Editing a minibinder against single-stranded DNA-binding protein

The surface covered by this binder included a patch of beta sheet, a neighbouring helix and part of a long tail. It belonged to single-stranded DNA-binding protein, which coats and protects exposed DNA strands. All structures and binding outcomes in this document were computed, and none was measured.

Target sequence: MPNMNDCKICGNLVRDPEIKNTSSGKAVATMTVAVNRYFVNQNGEKQEFTDYVRVKAWSPWAEAVGTQLQKGMPVFVEGRYSSYSYGNEGDKKYMTEIVAEFVATPLNIKKPQGTGSGDFEQFGTAKSELPPQNDDLPF

Starting binder, 65 residues: GEKEVYVLVLVRNGGEPYYIYFYIYFDDDGDIEWEGYYDDDDEAERERVIKRFLSFFREFLRNFQ

Modelled complex:
């Protein structure tokens, strides 16, 4: 039987990502994404609900998530649904989350007109020389 | 265009993560267009990632329309 596990969400970060290291030295970034949904009830009134979706991003790109994303930013996430338990026997806790395989965020950078502007092609694009981190362009 | 959005994409492609910067805009017919910025030899992979994001973005817009 072929396996399929693919979740797609988009929404807004409810807080800054949290970065933690495991005992093995692997980094993980944890995010919570607010995802709105709407329906029309029997009276014709729109009802709004928010789902809070836990998202985990593992190294090596967990640090990039932690430094590039912040509270309020819109994010697009695709990954796999994961459900696990932890804790002591008799006191198990259960968690669900999306393990991210794709994360994207829109950056609202105005394109300069004609003077003094930097061009993306000017960056040379070795990954170590990527454009400056977006530190002041929230949505 | 009138709406210009740069998109940071963090992608795990079985190897090291990387950043892709590109922007999207609406052309005169209202269709979504894009222009990417990079200077490495992996243009085909970057195009695949950008198209993956655009499928999300079109779905996102449909749900608000």
């Amino acid at each position: 039987m072929p396996n399929m596990n693919d979740c797609k969400i988009c929404g807004n970060l409810v807080r800054d990502p949290e970065i933690k290291n495991t005992s093995s030295g692997k980094a993980v970034a944890t995010m919570t994404v607010a995802v709105n949904r709407y329906f029309v009830n029997q009276n014709g009134e729109k009802q709004e609900f928010t789902d809070y979706v836990r998202v985990k991003a593992w190294s090596p790109w967990a640090e990039a998530v932690g430094t590039q994303l912040q509270k309020g930013m819109p994010v697009f996430v695709e990954g796999r649904y994961s459900s696990y338990s932890y804790g002591n026997e008799g006191d198990k806790k259960y968690m669900t989350e999306i393990v991210a395989e794709f994360v994207a965020t829109p950056l609202n950078i105005k394109k300069p007109q004609g003077t003094g502007s930097g061009d993306f092609e000017q960056f040379g694009t070795a990954k170590s020389e990527l454009p400056p981190q977006n530190d002041d362009l929230p949505f | 265009g009138e709406k210009e959005v740069y998109v940071l994409v963090l992608v795990r492609n079985g190897g090291e993560p990387y950043y892709i910067y590109f922007y999207i805009y609406f052309d005169d017919d209202g269709d979504i267009e894009w222009e990417g910025y990079y200077d490495d030899d992996d243009e085909a992979e970057r195009e695949r990632v950008i198209k993956r994001f655009l499928s999300f973005f079109r779905e996102f817009l449909r749900n608000f329309q």

Each variant was made from the best design so far, called the parent sequence, and compared with it. Edits always refer to the binder, and target residues are identified as such.

The first variant combined P17V in the second strand with V49F in the helix. Neither old residue had contacts to report, because the starting design could not be placed reliably on the target. Note on P17V+V49F: predicted binding went up. V17 rested against target P60 and W61, while F49 only grazed target F102. Valine suits a strand better than proline and may have steadied it, though the edits were not tested separately. Both were carried forward.

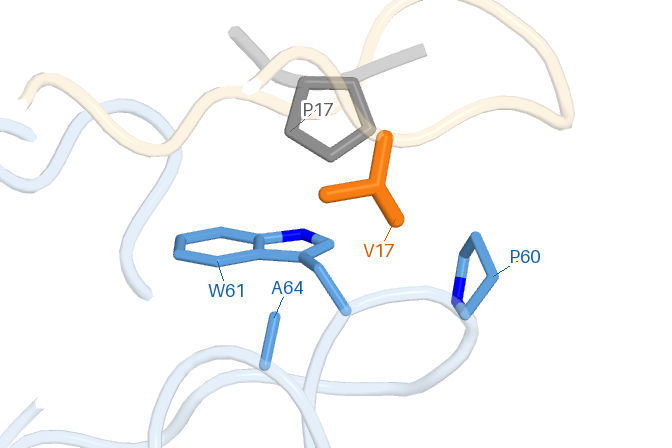
P17V near target P60, W61 and A64, with the old side chain gray, the new one orange and target residues blue. Dashes in these pictures mark polar contacts in a single prediction; the text counts only contacts that most of the models share.

F56Y+F60I changed the helix, where F56 lay against target K8, F76 and V77, and F60 against target C10, F76 and F123. What happened to predicted binding was that it went down, and the parent sequence stayed. No dependable complex emerged. An added hydroxyl, a lost ring or both may have spoiled the fit to this largely nonpolar patch.

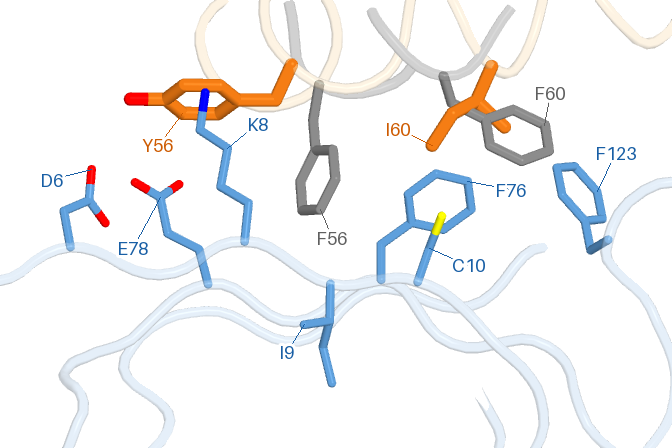
F56Y+F60I laid onto the parent's pose, near target K8, C10, F76 and F123.

L10Q+F53N altered the first strand and the helix. L10 touched target A64, V65 and Q68 and made a backbone hydrogen bond with target V103, while F53 met target F76, F102 and A104. Our model suggested that the pair hindered recognition of the target, so it was dropped. The binder's position became uncertain, plausibly because polar amides are costly to bury among hydrophobic groups.

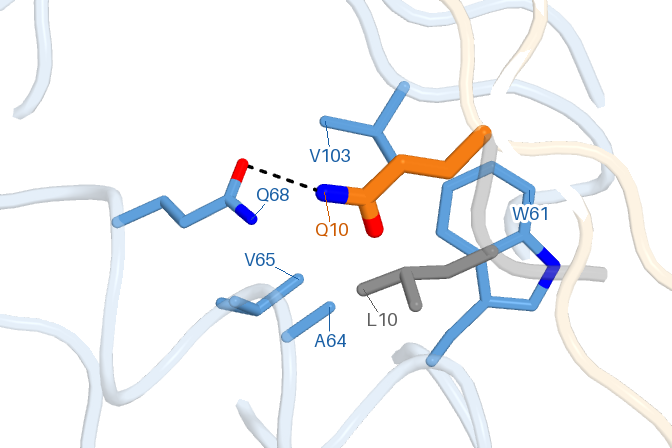
L10Q beside target A64, V65, Q68 and V103.

K3P+V5I lay early in the first strand, where K3 brushed target P112 and V5 contacted target F120. Computed affinity following these edits turned out about unchanged, and neither was kept. P3 found no lasting partner, and I5 settled against target P106. This end of the strand seemed tolerant of change.

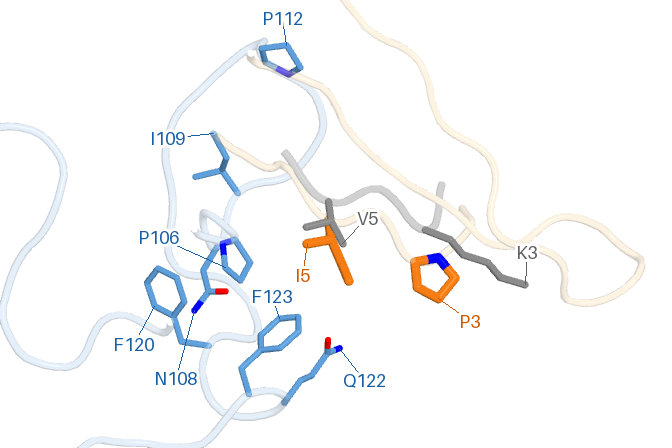
K3P+V5I near target P106, P112 and F120.

Y6E+F64L replaced two aromatic residues. Y6, in the first strand, leaned on target L107 and paired its backbone with target L107 and N108, while F64, in the terminal loop, met target Q122. All told, the variant was predicted to bind more strongly, and it became the parent sequence. E6 retained the packing and backbone bond with target L107, L64 only skimmed target Q122, and binder V5 gained target F123. These contacts did not clearly explain the gain.

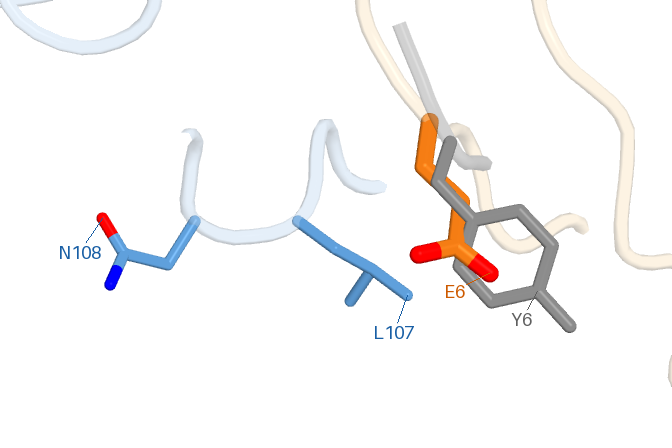
Y6E beside target L107 and N108.

F56Y+F57I modified adjacent helix positions, with F56 covering target K8, I9, F76 and V77, and F57 touching target F76 and F123. Through these edits, modelled affinity fell sharply, and they were discarded. The binder could no longer be placed with confidence. Both variants containing F56Y had now lost their pose, which cast suspicion on the hydroxyl, although each also removed another ring.

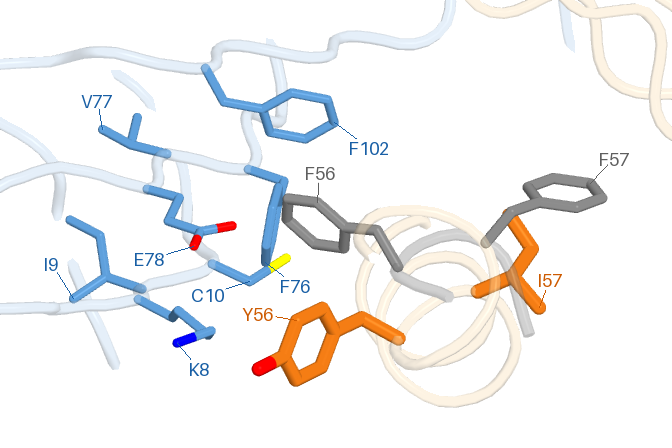
F56Y+F57I near target K8, I9, F76 and V77.

F60W enlarged a helix ring that sat against target F76 and F123. Note on F60W: predicted binding stayed roughly put, and so did the parent sequence. W60 kept those partners and also reached target C10 and Q122. The site apparently had room for a larger ring but did not reward it.

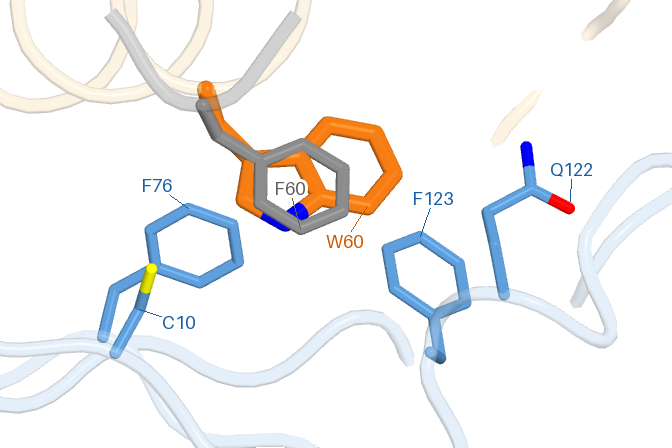
F60W among target C10, F76, Q122 and F123.

R12V+R52E replaced two arginines. R12, in the first strand, lay along target P60 and W61, while R52, in the helix, formed a salt bridge with target E78 and touched target F102. What happened to computed binding was that it dropped steeply, and the pair was rejected. No trustworthy pose remained. Glutamate at binder position 52 could repel target E78, and valine lacks arginine's reach, so either edit may have contributed.

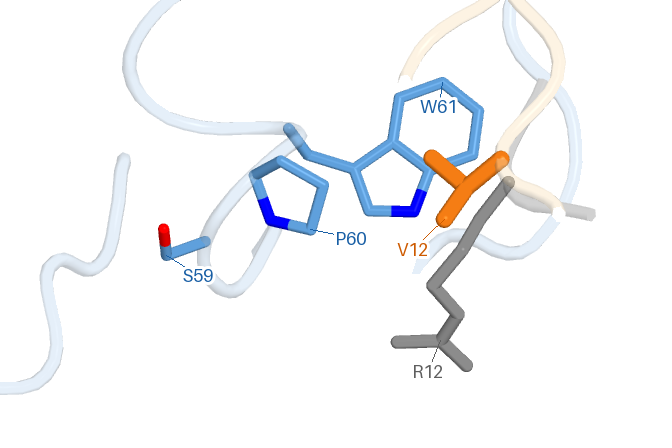
R12V beside target S59, P60 and W61.

In E6V+G15V, the old strand residue E6 packed and paired its backbone with target L107, and the loop residue G15 lightly touched target P60. Our model suggested that these edits greatly hindered recognition, and they were set aside. The complex was too uncertain to assign contacts. Glycine allows backbone angles that valine resists, so loop strain was one possible cause.

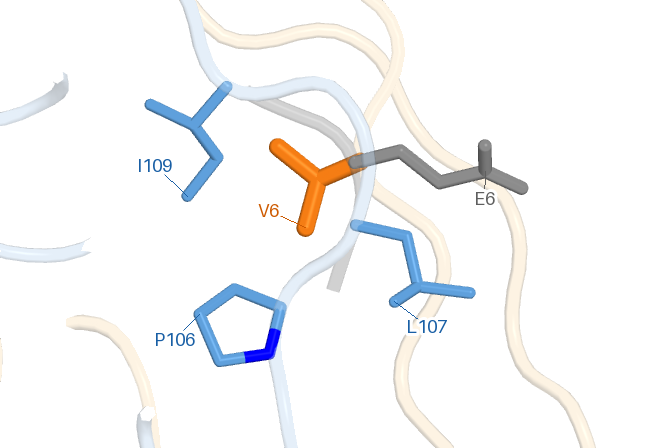
E6V near target P106, L107 and I109.

L8S+G15D changed the same glycine along with L8, a first-strand residue that contacted target Q68 and L107 and shared a backbone hydrogen bond with target T105. Predicted affinity turned out much lower, leaving the parent sequence in place. Again there was no reliable pose. Serine could have left a gap where leucine packed, though loss of the glycine was common to this variant and the previous one.

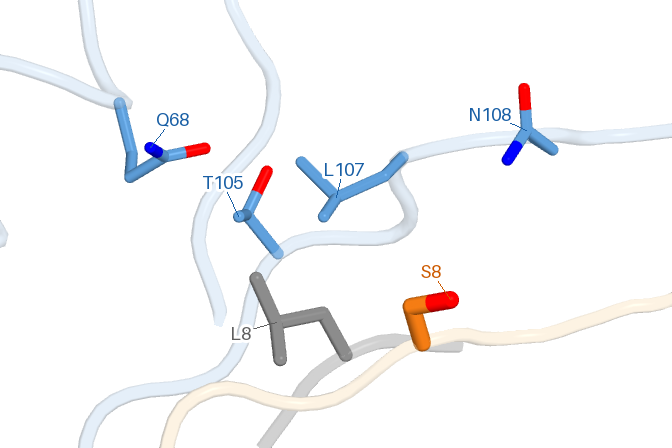
L8S beside target Q68, T105 and L107.

K3R exchanged one positive side chain for another in the first strand, where K3 now lay against target Q122. All told, the variant was expected to bind about the same, and it was not adopted. R3 touched target F120 and hydrogen-bonded to target Q122, while binder V5 moved from target F123 to F120. The new hydrogen bond may have offered little over bonding to water.

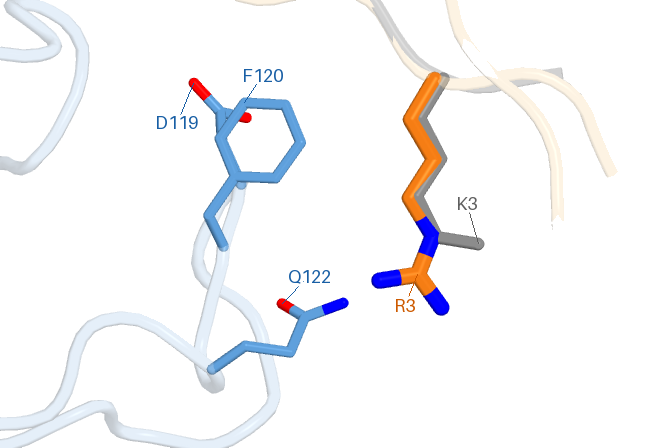
K3R near target D119, F120 and Q122.

V7N+F57E introduced polar groups into the first strand and the helix. V7 had only glancing contact with target A104, T105 and P106, whereas F57 pressed on target F76 and F123. With this modification, predicted affinity fell a long way, and the parent sequence stood. The binder lost its defined placement. A charge against aromatic rings was a likely burden, and asparagine may also have weakened the strand.

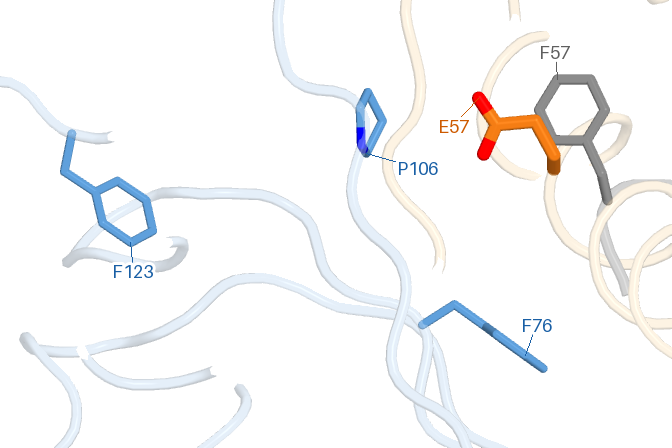
F57E beside target F76, P106 and F123.

K3Y+L10M edited the first strand, where K3 met target Q122, and L10 touched target V65 and Q68 while pairing with target V103. Note on this pair: modelled binding went up, and both edits entered the parent sequence. Y3 rested on target K111. M10 kept the backbone bond and contacted target A64, Q68, L69 and V103, perhaps because flexible methionine fitted between the target's helix and strand. Elsewhere, binder L8 gained target T105, binder F57 gained target F120, and binder V5 traded target F123 for F120. Neither edit could be credited alone.

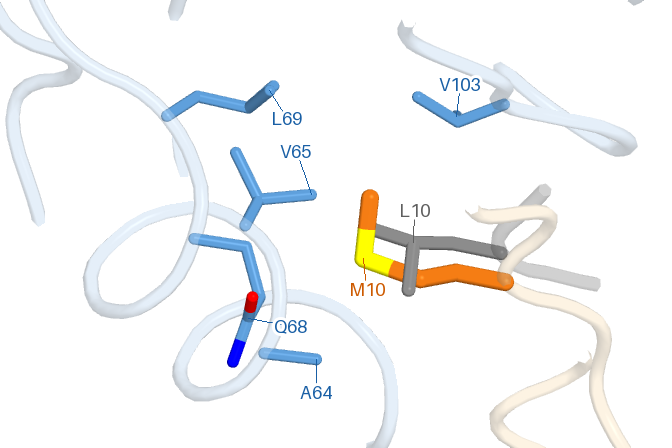
L10M among target A64, V65, Q68, L69 and V103.

M10F+V17L enlarged that methionine and the second-strand V17, which sat on target P60, W61 and A64. What happened to predicted binding was that it declined, so neither edit was retained. F10 added target W61 and V65, but L17 left its old partners for target Q68. Binder V7 and Y19 gained contacts, while binder V5 lost target P106 and F120, and binder E6 lost a hydrogen bond to target N108. The added bulk may have shifted the strands.

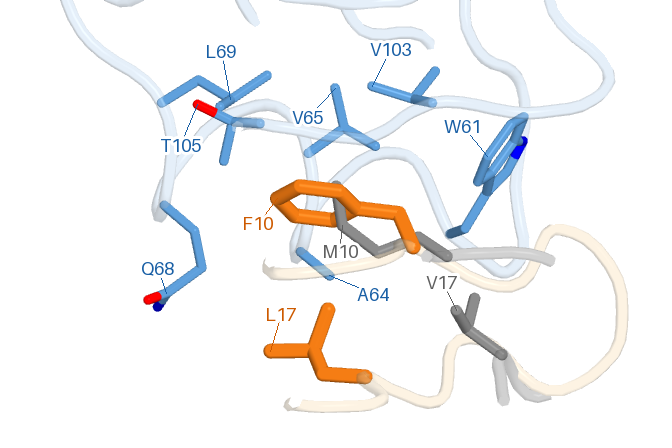
M10F+V17L near target W61, A64, V65, Q68 and V103.

Y19E replaced a second-strand tyrosine lying against target A64 and Q68. Our model suggested that it enhanced recognition of the target, and it was carried forward. E19 hardly reached those residues, but binder M10 gained target W61 and V65, and binder R12 formed a backbone hydrogen bond with target E101. Removing the ring probably let the neighbouring strand sit closer.

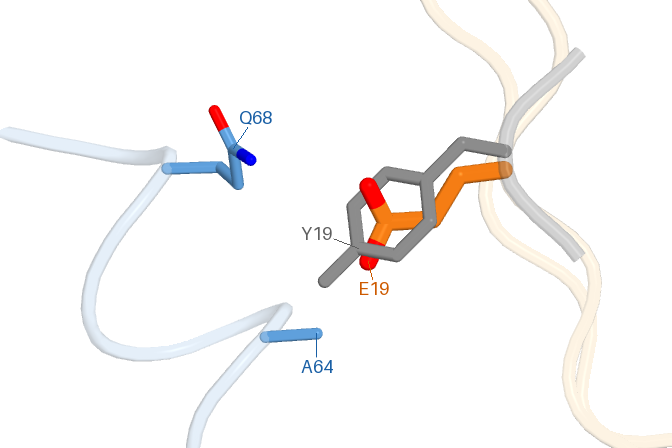
Y19E beside target A64 and Q68.

F60Y added a hydroxyl to the helix ring that met target C10, F76 and F123. Computed affinity following F60Y turned out lower, and phenylalanine stayed. Y60 had the same partners, and binder Y3, V5 and I24 gained target I109, F123 and F120, respectively. The contacts did not explain the loss, though partly burying a hydroxyl could have been costly.

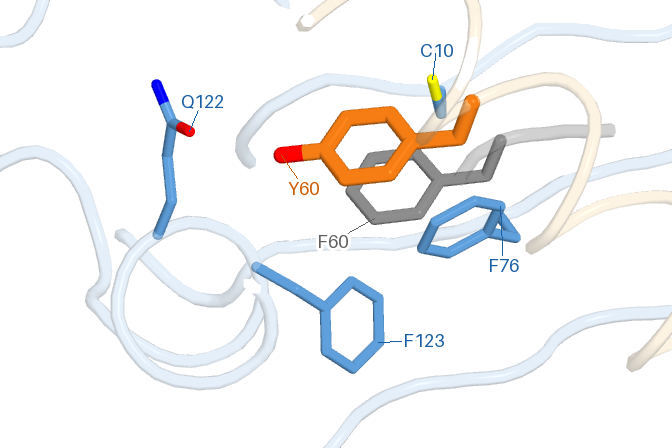
F60Y among target C10, F76, Q122 and F123.

F49V+F60Y paired that edit with a return to valine at helix position 49, where F49 only brushed target F102. All told, the variant was predicted to bind far more weakly, and it was rejected. V49 still grazed target F102, while Y60 touched target F76 and F123 and hydrogen-bonded to the latter's backbone. Binder V5 gained target F123, but binder R12 lost target P60 and binder F56 lost target I9. The drop exceeded that of F60Y alone, suggesting that F49 mattered despite its slight contact, perhaps by positioning the helix.

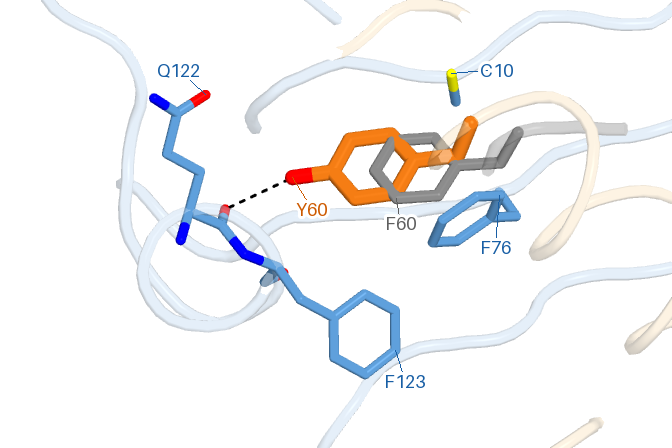
F60Y in the F49V+F60Y variant, near target C10, F76, Q122 and F123.

The best design overall carried K3Y+Y6E+L10M+P17V+Y19E+V49F+F64L. It had a confidently modelled interface and was predicted to bind far better than the start.

Final sequence: GEYEVEVLVMVRNGGEVYEIYFYIYFDDDGDIEWEGYYDDDDEAERERFIKRFLSFFREFLRNLQ

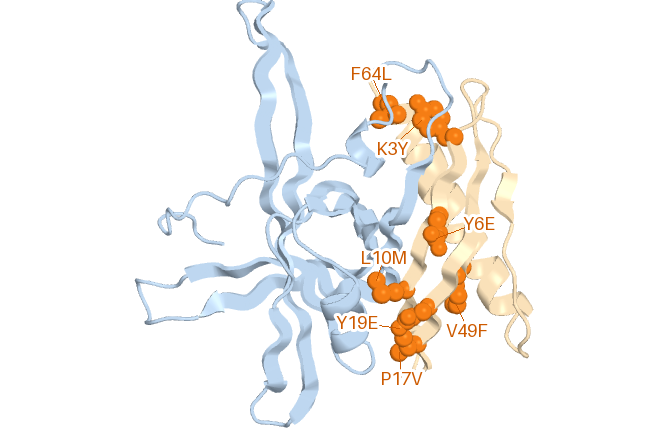
The whole final complex, with the target pale blue, the binder pale orange and side chains that differ from the start as orange spheres.

The predictions favored a binder that paired a strand with the target's sheet, through backbone bonds from binder positions 4, 6, 8, 10 and 12 to the target stretch from E101 to K110. That strand was suited by leucine at 8, flexible and nonpolar methionine at 10, and a long arginine at 12, which shared target P60 and W61 with a compact valine at 17. On the binder's helix, the predictions favored phenylalanines at 53, 56, 57 and 60 around target F76, with tryptophan tolerated at 60 and a supporting phenylalanine at 49. Complementary charges completed the interface, with binder R52, E59 and E4 facing target E78, K8 and K110, respectively.

Single edits argued against tyrosine at binder positions 19 and 60. Paired edits, with less certainty, argued against polar groups at the hydrophobic positions, a negative charge at 52, extra bulk at 10 and 17 together, and replacing G15. Added contacts alone did not ensure better predicted binding.